# Designing a nanobody against a Rhizobium DUF982 protein

The target is a DUF982 domain-containing protein from Rhizobium. Its binding site is largely helical, with hydrophobic residues beside acidic loops.

Target sequence: MDWDATSAFTPVGLALRGQPAHRIVRTLGDAAYMLLKDWPSDDGEEYVTAVKACVDAISGEITPQQFWVAFLRAADEAGIAALTIVHR

Starting nanobody: QVQLVESGGGLVQAGGSLRLSCAASGFISDYARLYWYRQAPGKEREWVAAISSKSGSTRYADSVKGRFTISRDNAKNTVYLQMNSLKPEDTAVYYCNVLNVIGEGLVGAYWGQGTQVTVSA

Co-folded model of the target and the binder:
Amino acid sequence: MDWDATSAFTPVGLALRGQPAHRIVRTLGDAAYMLLKDWPSDDGEEYVTAVKACVDAISGEITPQQFWVAFLRAADEAGIAALTIVHR
Amino acid sequence: QVQLVESGGGLVQAGGSLRLSCAASGFISDYARLYWYRQAPGKEREWVAAISSKSGSTRYADSVKGRFTISRDNAKNTVYLQMNSLKPEDTAVYYCNVLNVIGEGLVGAYWGQGTQVTVSA
Repeated sequence: MDWDATSAFTPVGLALRGQPAHRIVRTLGDAAYMLLKDWPSDDGEEYVTAVKACVDAISGEITPQQFWVAFLRAADEAGIAALTIVHR
Repeated sequence: QVQLVESGGGLVQAGGSLRLSCAASGFISDYARLYWYRQAPGKEREWVAAISSKSGSTRYADSVKGRFTISRDNAKNTVYLQMNSLKPEDTAVYYCNVLNVIGEGLVGAYWGQGTQVTVSA
């Protein structure tokens, strides 16, 4: 089962350290992709919680909102600034 | 598509050991996370152990630390769970899970059918 764009939320731009461009997160799939492929570290407490939340949300054990909260905490832990994209 | 098949479950007395295997077929990305979960009757499914596909780093639930070891044989596309010092509360159906990167912005979760582990007092 893939996890793509079933939950609506406002797109978020992420400012990774050392990156000139923001990464745009439009779906929970985008967020999960960043956690797995592009995260600066894989050993933070909030990071581990967010990855577990991915599995739980896909499995229906938690809501997409609960995953989103865990994701943003992991971003904060990693020093990644999150900006709401309201017009782009 | 990823298909997962668990094996190695069975009946064992408390204090004993079992080794579970999870054979994967299909493509698993270097960025995947591989897990063992378990679910006892009447209880919620709980996370047990995790291994990162790329780094090989491992993590464990507090209830199994020091007793269980997750490992992976990349050449065989197989994940293992070595379970030692088994207790009756370890009785559950054990599930293998892969959180896989399928493409940009596309992540999928795949589950095996589970293997029963029963630990008698």

All structures and binding outcomes here are computed, not measured. Numbering is sequential along each chain, with no antibody scheme. Substitutions are always in the binder, and each round is compared with the working design, the best so far.

## Round 1

Q: Binder S55 hydrogen-bonds to target D42, E104 rests on target Y33, and V107 contacts target A32, Y33 and L36. How do S55A, E104D and V107I rate?

A: Harmful, by prediction. No reliable pose emerges, leaving the cause open.

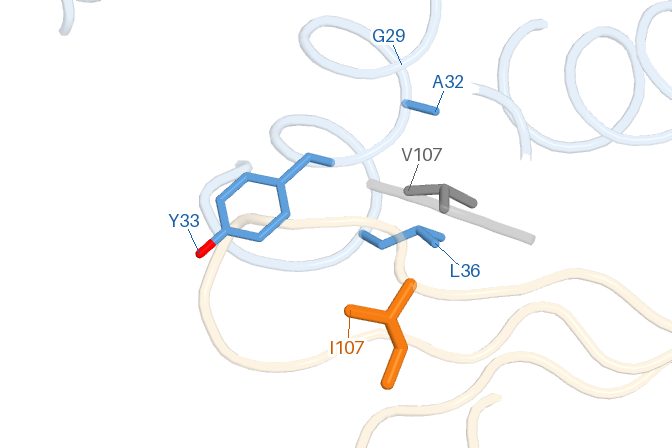
V107I laid onto the earlier pose near target A32, Y33 and L36, with the old side chain gray, the new orange and target residues blue. Throughout, dashed lines are the polar contacts of just the one model drawn; some don't hold up in repeat predictions, and the text doesn't count them.

## Round 2

Q: Binder Y35 contacts target V55, L99 sits against target L36, C54 and V55, and G105 grazes target G29, D30 and Y33. Does the binder bind better with Y35R, L99D and G105D?

A: No, it is predicted to bind worse, and its placement is uncertain. Burying charges against a hydrophobic patch is probably costly.

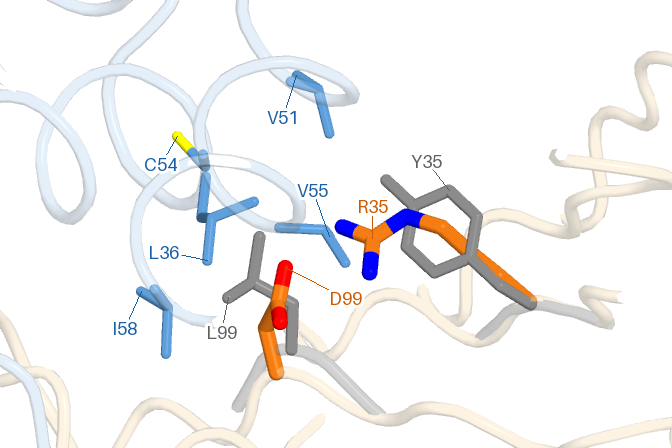
L99D and Y35R laid onto the earlier pose near target L36, V51, C54 and V55.

## Round 3

Q: Binder Y31 lies against target K37, and Y35 against target V55. Are Y31R and Y35R bad news for binding?

A: Yes, the model says so, and it finds no dependable pose. Either arginine could be responsible, since one would face a like charge and the other a nonpolar surface.

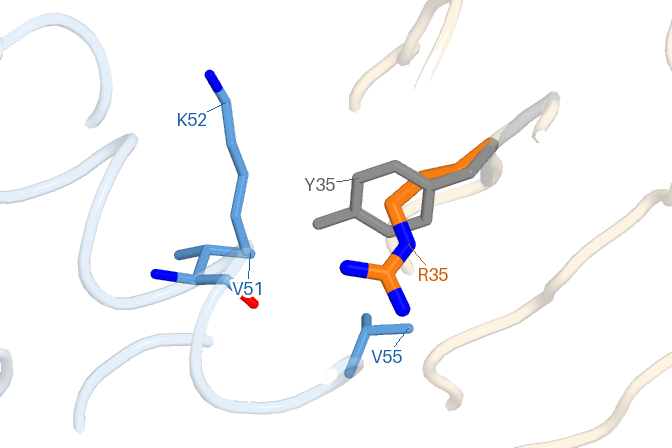
Y35R laid onto the earlier pose near target V51, K52 and V55.

## Round 4

Q: Binder R33 contacts target L36 and hydrogen-bonds to target Y47, while S55 bonds to target D42 and E104 touches target Y33. Do R33P, S55Y and E104K improve recognition?

A: No, predicted recognition worsens, with no trustworthy pose. Proline may distort the backbone at CDR1, though it is not tested alone.

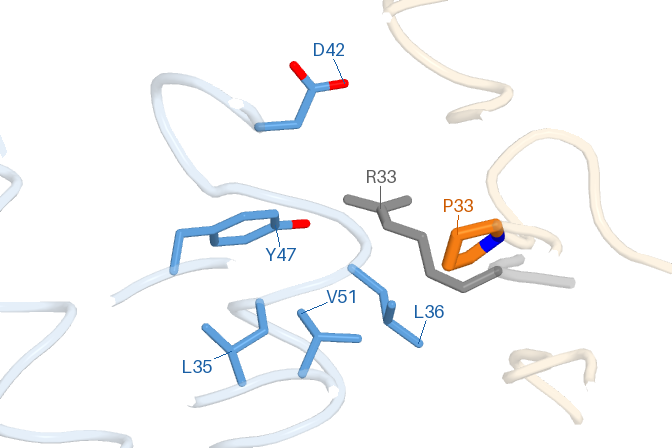
R33P with target L36, D42, Y47 and V51.

## Round 5

Q: Binder V101 nestles against target Y33 and L36, and G108 skims target M1, D2 and W3. Which way does binding move with V101Y and G108R?

A: Downward, as modelled. The docking is unresolved; both replacements are much larger and might crowd the interface.

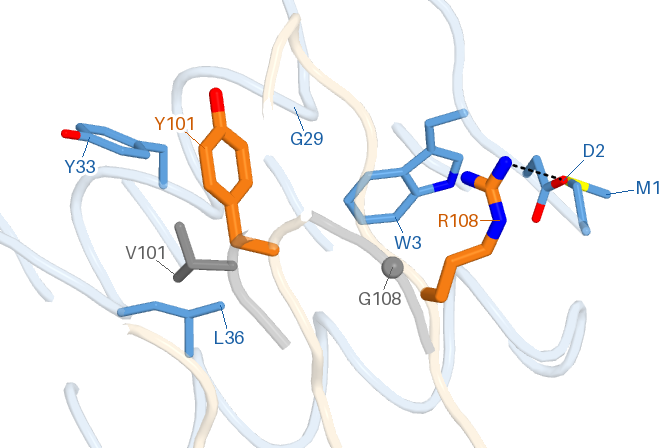
V101Y and G108R with target M1, D2, W3, Y33 and L36.

## Round 6

Q: Binder S55 bonds to target D42, and G103 brushes target Y33. A109 touches target I58 and shares a backbone hydrogen bond with target M1. What is expected from S55A, G103S and A109L?

A: Probably improved binding, and all three enter the working design. Binder L109 reaches target V55 as well as I58, S103 still just brushes target Y33, and both hydrogen bonds disappear. Leucine's wider hydrophobic coverage is a plausible, though unisolated, explanation.

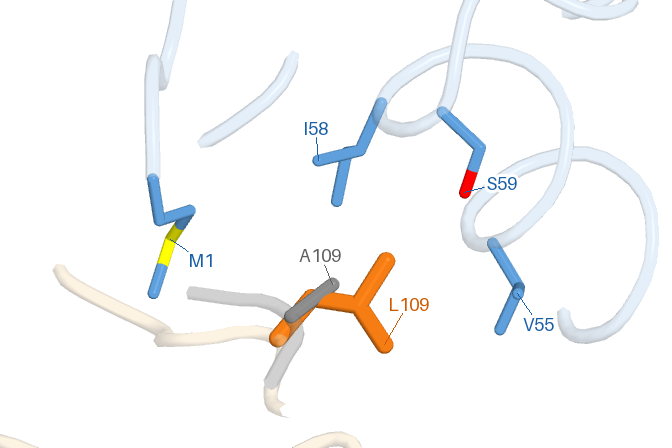
A109L with target M1, V55, I58 and S59.

## Round 7

Q: Binder E104 touches target Y33, L109 covers target V55 and I58, and Y110 has no stable contact. How do E104K, L109M and Y110F rate?

A: Most likely harmful, according to the prediction. Without a reliable pose, contacts cannot explain why.

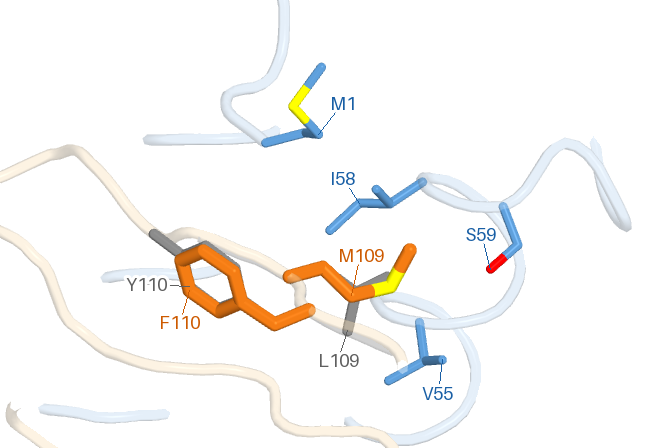
L109M and Y110F with target M1, V55, I58 and S59.

## Round 8

Q: Binder R33 now contacts target L36, Y47 and V51, with a hydrogen bond to that Y47 and a salt bridge to target D42. G108 has no lasting partner. Is binding better with R33D and G108F?

A: No, computed binding is worse, and the pose is uncertain. Aspartate could repel target D42 and would cover little hydrophobic surface, but G108F may also contribute.

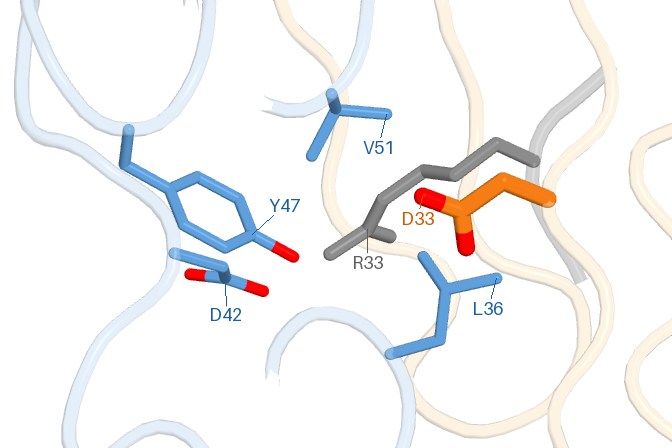
R33D with target L36, D42, Y47 and V51.

## Round 9

Q: Binder L106 grazes target Y33, and L109 lies on target V55 and I58. Are L106R and L109F bad news?

A: Yes, bad news for predicted binding. Yet binder R106 forms a salt bridge with target D4, F109 adds target S59, and Y35 gains target V51. These added contacts do not account for the decline.

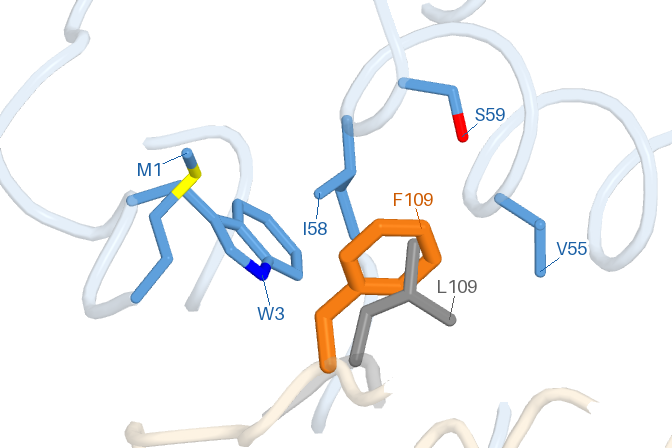
L109F with target M1, W3, V55, I58 and S59.

## Round 10

Q: Binder R33 lies against target L36, Y47 and V51, making polar links to target D42 and Y47. Does R33W improve recognition?

A: Yes, predicted recognition improves greatly, and R33W joins the working design. Tryptophan covers target Y47, V48 and V51, giving up target L36 and the polar links. Binder Y35 gains target K52, while E104 leaves target Y33. A broad aromatic ring apparently suits this hydrophobic surface better than a charged group.

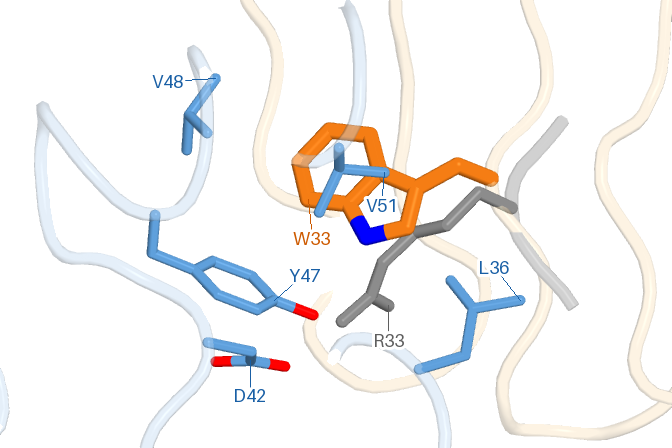
R33W with target L36, D42, Y47, V48 and V51.

## Round 11

Q: Binder L106 makes only glancing contact with target Y33. Which way does binding move with L106E?

A: It stays about flat in the model, so L106 remains. The glutamate merely skims target G29 and Y33, suggesting a peripheral position. Binder E104 picks up target R23 and Y33, while V107 loses target L36.

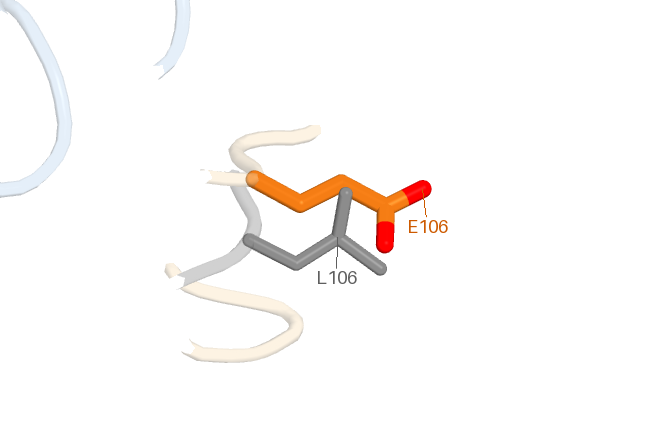
L106E, with no target residue close enough to draw.

## Round 12

Q: Binder R59 forms a salt bridge with target E45, hydrogen-bonds to the target D43 backbone and leans on target V48. What is expected from R59F?

A: Probably diminished binding. Phenylalanine keeps only the target V48 contact, and binder V107 loses target L36. This acidic edge seems to need the polar bonds that arginine supplies.

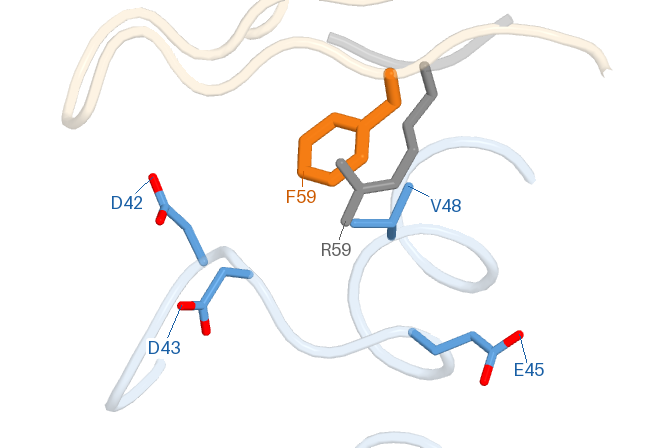
R59F with target D42, D43, E45 and V48.

## Round 13

Q: Binder Y31 contacts target L36 and K37, and V101 contacts target Y33 and L36. How do Y31L and V101A rate?

A: Roughly neutral, by prediction, and neither is kept. Binder L31 retains target K37, A101 retains both partners, and E104 picks up target R23 and Y33. Smaller side chains may suffice because most contacts survive.

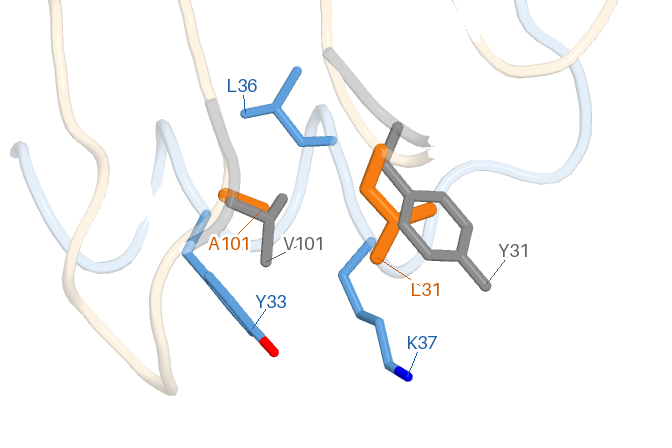
V101A and Y31L with target Y33, L36 and K37.

## Round 14

Q: Binder N100 grazes target L36, and L109 covers target V55 and I58. Is binding better with N100R and L109W?

A: No, predicted binding is far worse. The replacements keep the same partners and binder E104 again gains target R23 and Y33, but binder Y35 loses target K52, and Y37 loses target V55 and its hydrogen bond to target D56. Tryptophan's bulk may pry this face away, although N100R could share the blame.

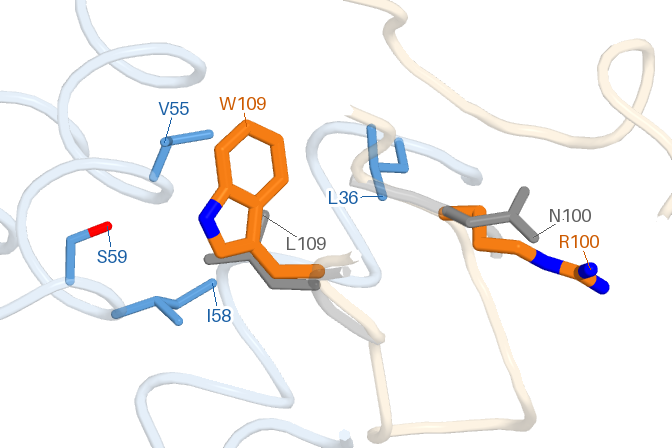
L109W and N100R with target L36, V55, I58 and S59.

## Round 15

Q: Binder S57 only brushes target D42, as S103 does target Y33. Are S57N and S103G bad news?

A: No, they are good news in the model, and both enter the working design. Binder N57 hydrogen-bonds to the target D42 backbone, while the restored G103 remains marginal. Asparagine's longer reach is the likelier cause, though the two are not separated.

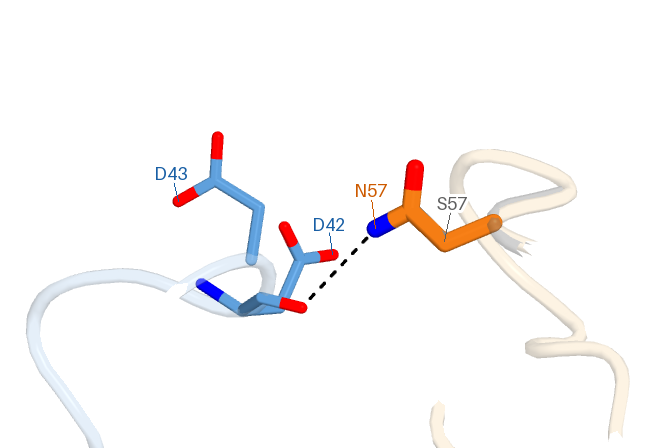
S57N with target D42 and D43.

## Round 16

Q: Binder N100 has only slight contact with target L36. Does N100E improve recognition?

A: No, predicted recognition is about the same, so N100 stays. Glutamate is equally remote from target L36, which may explain the tolerance. Binder L99 loses target W3 at no evident cost.

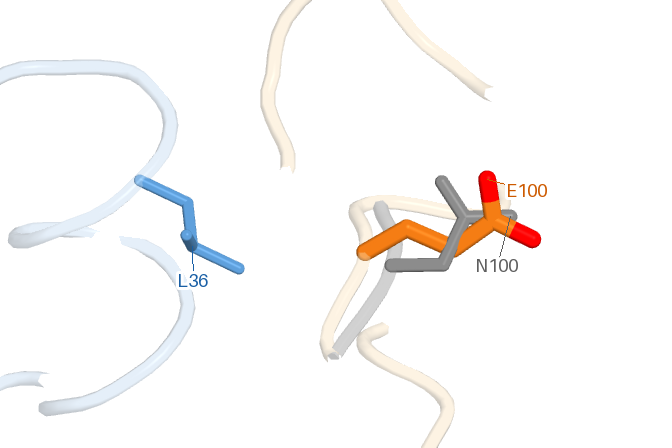
N100E with target L36.

## The final design

The best design comes from round 15 and carries R33W, S55A, S57N and A109L. Its predicted binding is far better than the start's, with moderate confidence in the interface.

Final sequence: QVQLVESGGGLVQAGGSLRLSCAASGFISDYAWLYWYRQAPGKEREWVAAISSKAGNTRYADSVKGRFTISRDNAKNTVYLQMNSLKPEDTAVYYCNVLNVIGEGLVGLYWGQGTQVTVSA

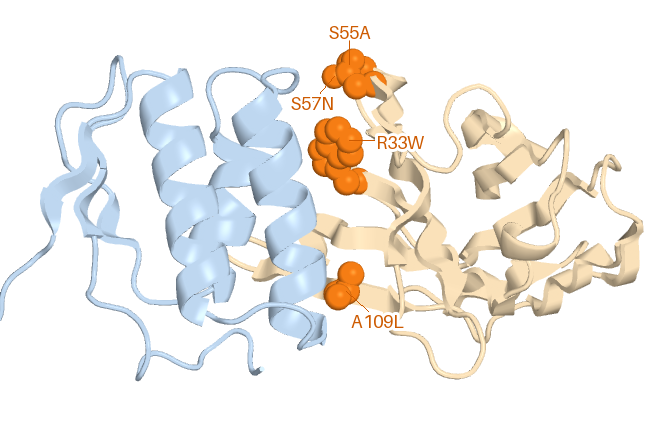
The final complex, with the target pale blue, the binder pale orange and side chains differing from the start as orange spheres.

## What this target wants

The predictions favor hydrophobic coverage of the helices. The clearest preference is tryptophan at binder position 33, over target Y47, V48 and V51. Binder Y35, Y37, L99, L109 and W111 surround target V55, while Y31, V101 and V107 cover the neighboring surface around target Y33 and L36. Leucine appears the best size at binder 109, although every change there comes with other substitutions.

At the acidic edge, the models favor hydrogen-bond donors: binder R59 for target D43 and E45, and probably N57 for the target D42 backbone. Peripheral binder positions 100 and 106 tolerate glutamate without gain.

The predictions argue against removing R59's polar bonds and, more tentatively, against charges at binder 35 or 99, proline or aspartate at 33, and large rings at 109. An extra salt bridge does not guarantee better predicted binding.